The target is a DNA-binding MarR family transcriptional regulator from Pseudomonadota, possibly a single domain of it.

Target sequence: MTSTSTFPTVLRELLRTHQAFLAYAATHVHTLDLTLPQYDIIITLGDTPGMTFKKLGEKTLITKGTLTGVISRLEDKGLVQRVASETDGRSQIVRLTATGEALYERTFPEHLVFINRIFNDYSPEDVENLESALLRLHETVTTLRSNGSGKLADETDE

Starting nanobody, numbered sequentially along the chain: QVQLQESGGGLVQAGGSLRLSCAASGTLFRISFMGWYRQAPGKERELVAGIFSSGKINYADSVKGRFTISRDNAKNTVYLQMNSLKPEDTAVYYCAVIDRGGDHFFDFSLYWGQGTQVTVSS

Predicted structure:
Amino acid sequence: MTSTSTFPTVLRELLRTHQAFLAYAATHVHTLDLTLPQYDIIITLGDTPGMTFKKLGEKTLITKGTLTGVISRLEDKGLVQRVASETDGRSQIVRLTATGEALYERTFPEHLVFINRIFNDYSPEDVENLESALLRLHETVTTLRSNGSGKLADETDE
Amino acid sequence: QVQLQESGGGLVQAGGSLRLSCAASGTLFRISFMGWYRQAPGKERELVAGIFSSGKINYADSVKGRFTISRDNAKNTVYLQMNSLKPEDTAVYYCAVIDRGGDHFFDFSLYWGQGTQVTVSS
């Protein structure tokens, strides 16, 4: 039975759903004269004292790529600033400016309404089931990457 | 697991007052935003009032001067005092909480309450 699953359809639908979500979220963000990577940085930095480039890269949901370029564009817009780290004078902290924080506070609650429309026809149970399935898959992939040896088969979840 | 306990809704005559409360409990790290949204039948859910951990407060234009949001950080509770209520304030009111969790893979966790009905009769 070699034809039953040579490329799992679940992985295809995961990738298609991610791309569809990004496209949907971008429609609201573009009305703010921002790109989606720019807004991802704004909401990640919102209501924080700022963070290093490394930490910011780890926390963004959309952008893992050329973070420096996105930050520079936000600086040009006056929305973020770089400051020297108080704990490590050689590293830099990226944080929102007062203008950037005001933009976050003005736009993020409305952005949540826009995103919530995705789930208008979902019951709470539907959302919970979807979340649980995605979490289980994420844990499996993360475990395999950490082990490097394929020891997942020996792991028991009691 | 995080739970939001909403209370204070009900039926009230125009011009009256209600006070909503929402207590967040469970595994919370740092609540960065607490707010109230409302949804009337056939309409989109809209922000009514929100308070950030910075103390910054946002109100919808339609409720400014009539509604007051406040937060008790020791109890992880947000309140909405609704005065001078109008029939157009009739909706299900939902609490929303953003927690900036300790898990380095997430920048926030968003929780919604089940909603509490507010009905304002003329």

Nothing here is measured in a lab: every structure and every outcome is a computed prediction.

Does Phe105Asn/Phe108Tyr strengthen the binder's hold on the target?

Prediction: No, binding stays roughly where it is. In CDR3, Phe105 only grazes target Leu61, whereas Asn105 hydrogen-bonds to target Asp40, Thr44 and the Lys59 backbone. The binder's ring at 108 trades target Phe108 for Leu112. The new bonds may merely repay the cost of taking polar groups out of water.

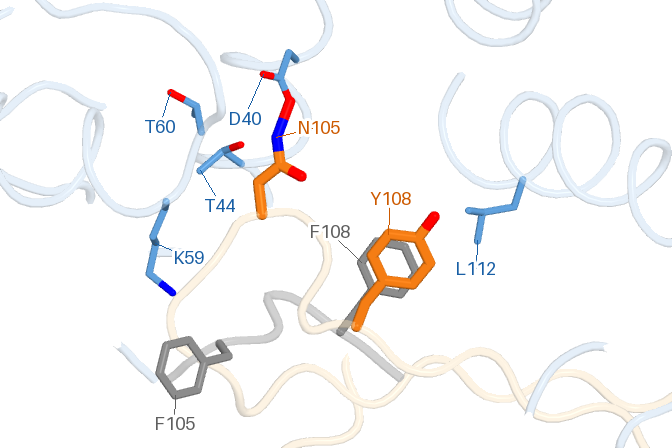
Phe105Asn/Phe108Tyr near target Asp40, Thr44, Lys59 and Leu112, with old side chains gray, new ones orange and target residues blue. Here and below, any dashes link polar atoms that lie close in one sampled model; only those that persist from model to model count as bonds in the text.

Is Arg30Tyr/Ser32Val a favourable change?

Prediction: Neutral. Tyrosine gives up the salt bridge and backbone hydrogen bond between CDR1's Arg30 and target Asp47, which Val32, like serine, only brushes. Binder Tyr37 gains a hydrogen bond to target Glu110. The salt bridge seems dispensable, or its loss is offset.

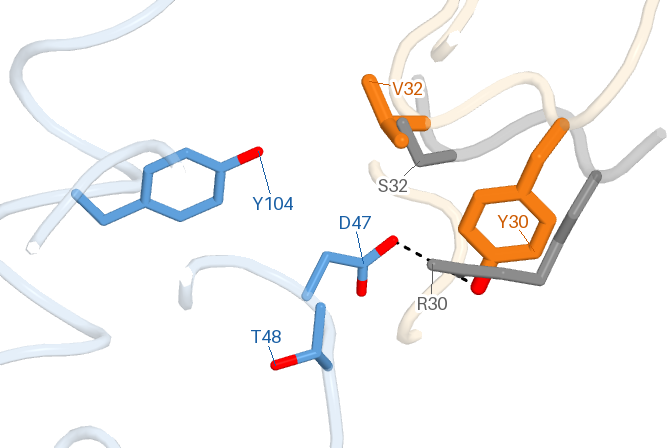
Arg30Tyr/Ser32Val with target Asp47, Thr48 and Tyr104.

Does Phe52Asn/Arg100Ala leave the target bound more firmly than the parent does?

Prediction: No, less firmly. CDR2's Phe52 lies against target Tyr104, Glu105 and Pro109; asparagine offers just a hydrogen bond to Glu105. CDR3's Arg100 hydrogen-bonds to the target backbone at Ile43, Thr44 and Gly46, which alanine cannot do. The binder shifts, and either loss could be responsible.

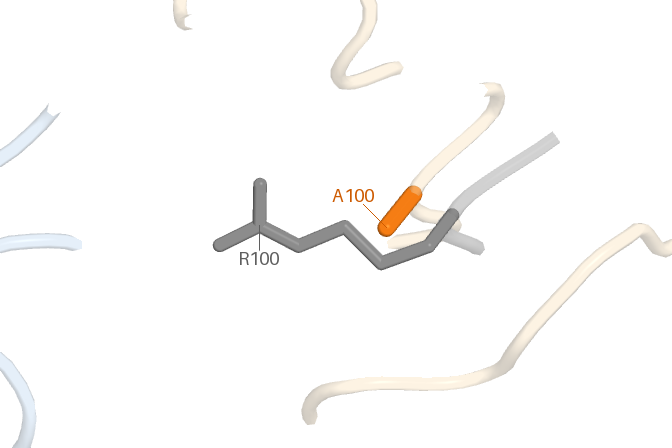
Arg100Ala, with no target residue close enough to draw.

How would Asp103Glu/His104Ser change the interaction?

Prediction: It likely wouldn't change it. Both CDR3 residues only skim the target around Lys59. Glu103 loses that touch and Ser104 keeps it, so little appears to be at stake in this pose.

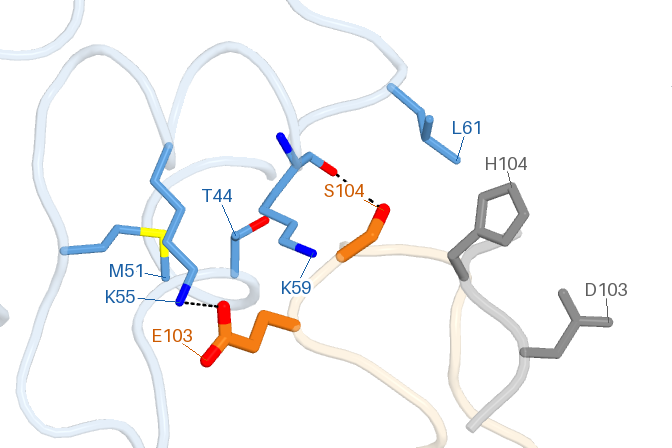
Asp103Glu/His104Ser with target Met51, Lys55, Lys59 and Leu61.

Does Arg100Glu/Phe105Ile improve binding?

Prediction: No, it makes binding worse. Ile105 stays as marginal as phenylalanine, while Glu100 loses arginine's bonds to the target backbone. A carboxylate cannot donate hydrogen bonds to carbonyl oxygens, and this mutant, like the earlier one lacking Arg100, suggests that a donor matters here.

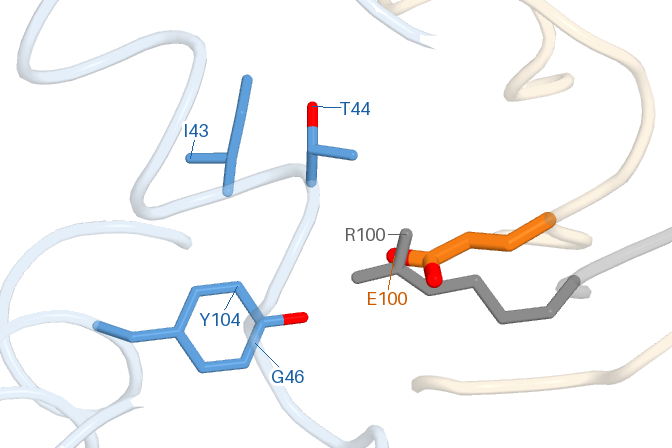
Arg100Glu with target Ile43, Thr44, Gly46 and Tyr104.

Does Ser53Asp/Asp107Asn tighten the binder's grip?

Prediction: No, the grip stays about the same. In CDR2, Asp53 drops serine's hydrogen bond to target Asp47, and in CDR3, Asn107 loses a faint contact with target Lys59. Neither interaction looks essential.

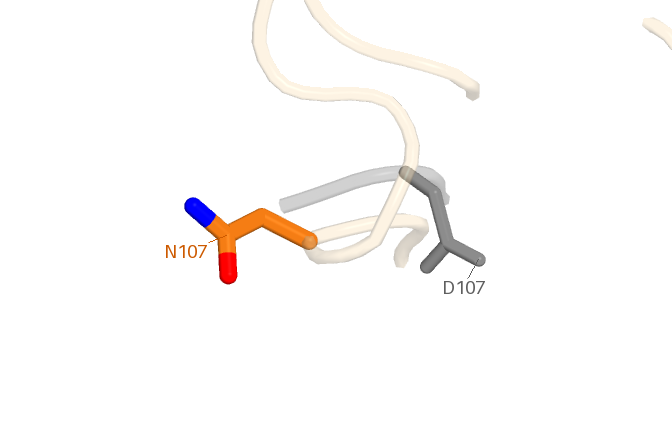
Asp107Asn, with no target residue near enough to show.

Would you call Phe52Glu/Asn58Asp favourable for binding?

Prediction: No, unfavourable. Glu52 still meets target Glu105 but leaves Tyr104 and Pro109, and Asp58 loses asparagine's hydrogen bond to the Glu105 backbone. Losing an aromatic face and bringing acidic groups toward a glutamate could both hurt.

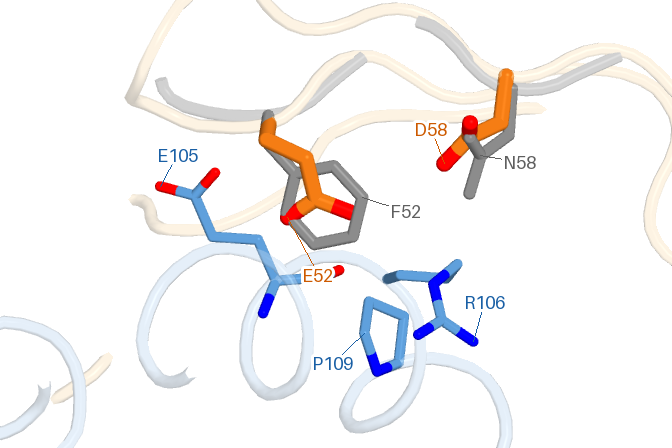
Phe52Glu/Asn58Asp with target Glu105, Arg106 and Pro109.

Is the target held more firmly with Ser32Thr/Ser54Thr?

Prediction: No, just as firmly. Each serine gains a methyl group. Thr32 remains at the fringe of target Asp47, and Thr54 loses the hydrogen bond to target Glu105, apparently another expendable polar contact.

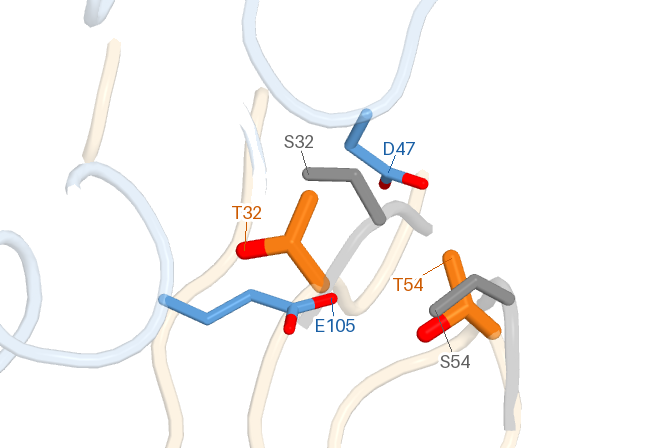
Ser32Thr/Ser54Thr with target Asp47 and Glu105.

What would Phe33Trp/Phe105Tyr do to the interaction?

Prediction: It would strengthen it, and this mutant becomes the parent. Trp33 in CDR1 rests on target Pro109, as phenylalanine does. Tyr105 goes from phenylalanine's glancing contact to nestling among target Phe21, Ile43, Ile62 and His111, and hydrogen-bonds to that histidine. A ring tipped with a hydroxyl suits a greasy pocket containing a polar partner, though tryptophan's broader face may also contribute. The gain comes despite binder Arg30 and Ser53 releasing target Asp47.

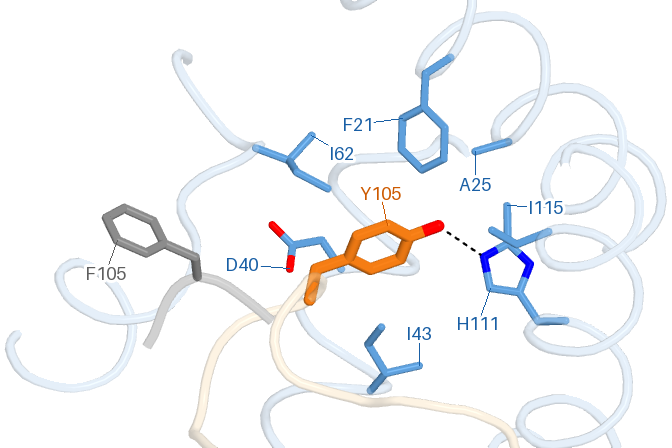
Phe105Tyr with target Phe21, Ile43, Ile62 and His111.

Does Trp33Met/Phe108Val improve on this parent?

Prediction: No, binding gets worse. Met33 still touches target Pro109, and Val108 still touches target Phe108 and Leu112, but smaller side chains probably cover them less fully. Binder Tyr37 also loses target Glu110, and binder Phe52 loses target Tyr104.

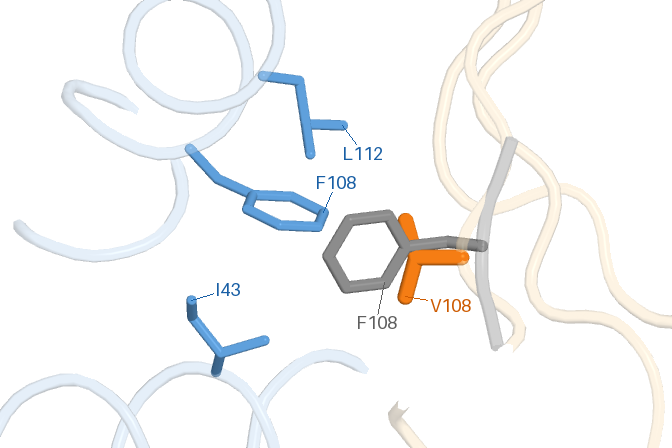
Phe108Val with target Ile43, Phe108 and Leu112.

Does Ser32Asn/Phe108Leu strengthen binding?

Prediction: No, it stays about level. Asn32 turns serine's light touch into hydrogen bonds with target Asp47 and Tyr104, while Leu108 keeps the ring's contacts with target Phe108 and Leu112. Leucine may be an adequate stand-in, or a loss there may cancel a gain at 32.

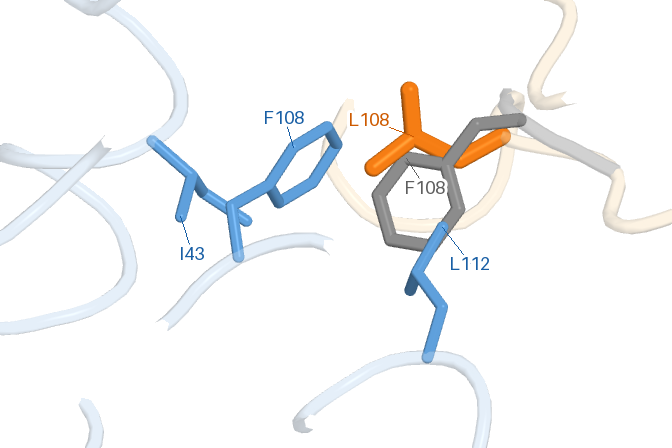
Phe108Leu with target Ile43, Phe108 and Leu112.

Is Ser32Asn/Gly101Leu a change for the better?

Prediction: Yes, it is favourable, and both substitutions pass into the parent. Asn32 again bonds to target Asp47 and Tyr104, its amide reaching farther than serine's hydroxyl. Leu101, like glycine, makes no lasting contact, though it might restrain CDR3. Neither substitution is tried alone, so the credit cannot be divided.

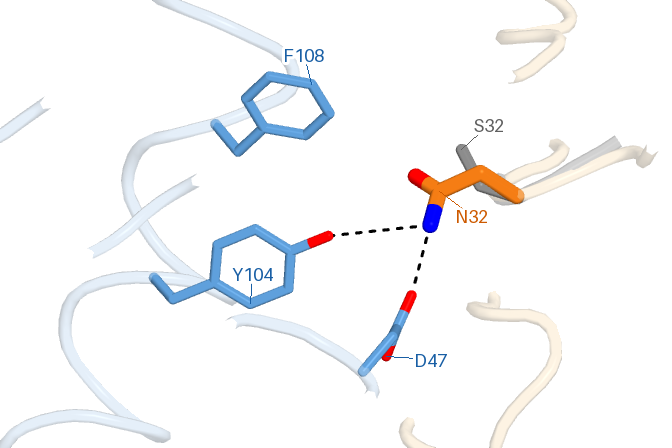
Ser32Asn with target Asp47, Tyr104 and Phe108.

Does Phe52Met/Ile98Phe hold the target more firmly than the parent?

Prediction: No, far less firmly. Met52 keeps target Tyr104 and Glu105 but loses Pro109. In CDR3, Ile98 fits against target Phe108, Pro109 and Leu112, and its replacement loses Phe108. Both changes disturb the same hydrophobic patch, where shape seems to matter as well as greasiness.

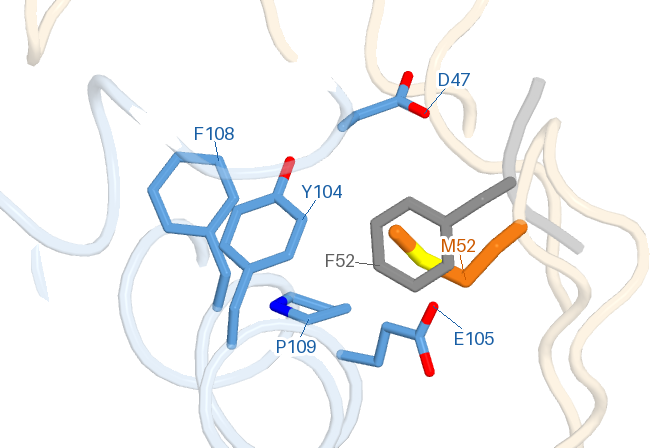
Phe52Met with target Tyr104, Glu105, Phe108 and Pro109.

How would Asn58Leu/Asp103Glu alter binding?

Prediction: Probably not at all. Position 58 in CDR2 only brushes target Glu105, before and after. Asp103 now forms a salt bridge with target Lys59; the longer glutamate keeps the contact without the bridge, at no evident cost.

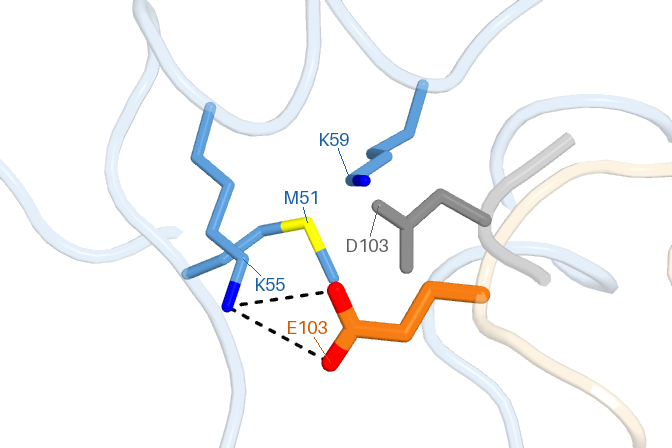
Asp103Glu with target Met51, Lys55 and Lys59.

Does Ser54Asn/His104Gly improve binding?

Prediction: Yes, and this mutant becomes the parent. Asn54 merely adds a light touch on target Glu105 to serine's on Asp47. Gly104 gives up histidine's packing against target Lys59 and Leu61 and its bond to the Lys59 backbone. These contacts do not explain the gain; perhaps glycine's flexibility lets the neighbouring binder residues settle.

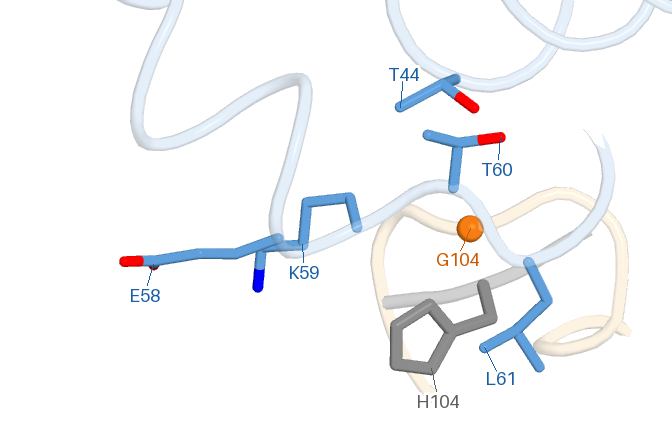
His104Gly with target Thr44, Glu58, Lys59 and Leu61.

Does Ile98Phe/Gly104Tyr give the binder a stronger hold?

Prediction: No, a much weaker one. Phe98 keeps isoleucine's partners, and Tyr104 adds packing against target Lys59, Thr60 and Leu61. Yet binder Tyr105, Phe106 and Phe108 lose target Phe21, Ile62 and Ile43, respectively, as though extra bulk unseats the loop. Ile98Phe appears in both of the steep drops seen so far, which makes it a suspect, though it is never tried alone.

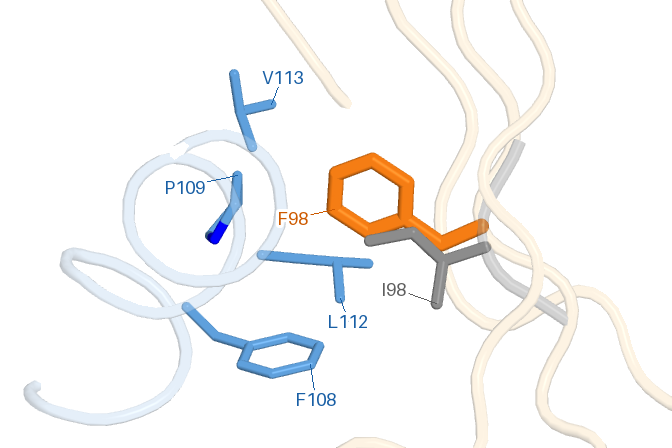
Ile98Phe with target Phe108, Pro109, Leu112 and Val113.

Is Trp33Met/Lys56Ile favourable?

Prediction: No, unfavourable. In CDR2, Ile56 keeps lysine's contact with target Glu105 but cannot form its salt bridge. Met33 stays on target Pro109, yet as in the earlier Trp33Met mutant, binder Tyr37 loses its bond to target Glu110 and binder Phe52 loses target Tyr104. Tryptophan may help seat these neighbours.

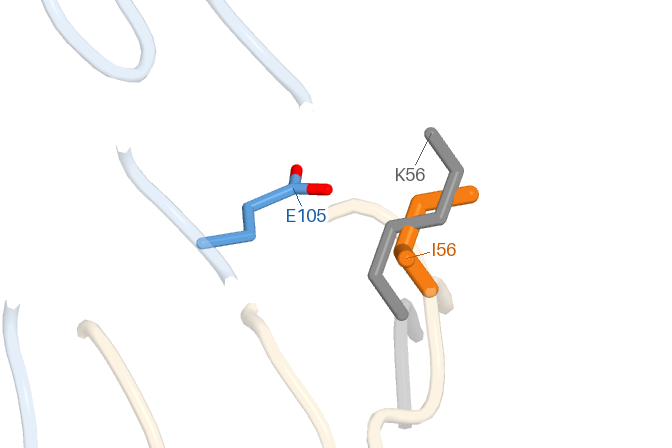
Lys56Ile with target Glu105.

The best design overall carries Ser32Asn/Phe33Trp/Ser54Asn/Gly101Leu/His104Gly/Phe105Tyr. It is predicted to bind far better than the starting nanobody, with a confidently modelled interface.

Final sequence: QVQLQESGGGLVQAGGSLRLSCAASGTLFRINWMGWYRQAPGKERELVAGIFSNGKINYADSVKGRFTISRDNAKNTVYLQMNSLKPEDTAVYYCAVIDRLGDGYFDFSLYWGQGTQVTVSS

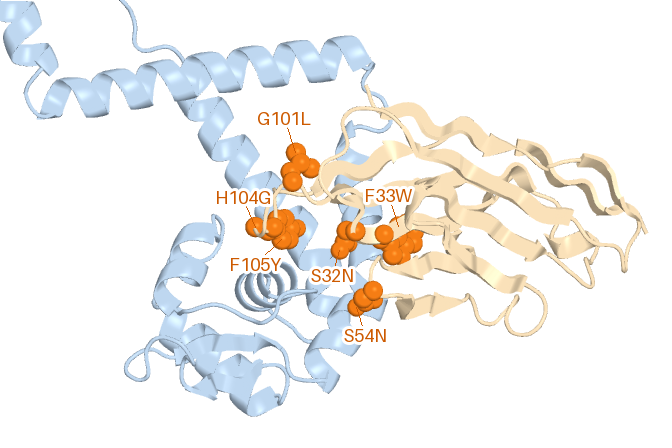
The final complex, with the target pale blue, the binder pale orange and side chains that differ from the start as orange spheres.

What, then, does this target want? The predictions favour hydrophobic coverage of two areas. The helical face around target Phe108, Pro109, Leu112 and Val113 takes the binder's aromatic Trp33, Phe52 and framework Tyr37, together with compact Ile98, Leu110 and a sizeable hydrophobic residue at 108. The pocket around target Phe21, Ile43 and Ile62 takes binder Tyr105, which also bonds to target His111, with binder Phe106 alongside.

Around these areas, the predictions favour binder Arg100 as a donor to the target backbone, Asn32 facing target Tyr104, Lys56 paired with target Glu105, and glycine at 104. Polar contacts from binder positions 30, 53, 54 and 103 look more negotiable. Since every substitution comes paired, the cautions are inferences: avoid replacing the binder's rings at 33 and 52, removing Arg100, bringing acidic side chains toward target Glu105, or crowding binder positions 98 and 104 with large rings.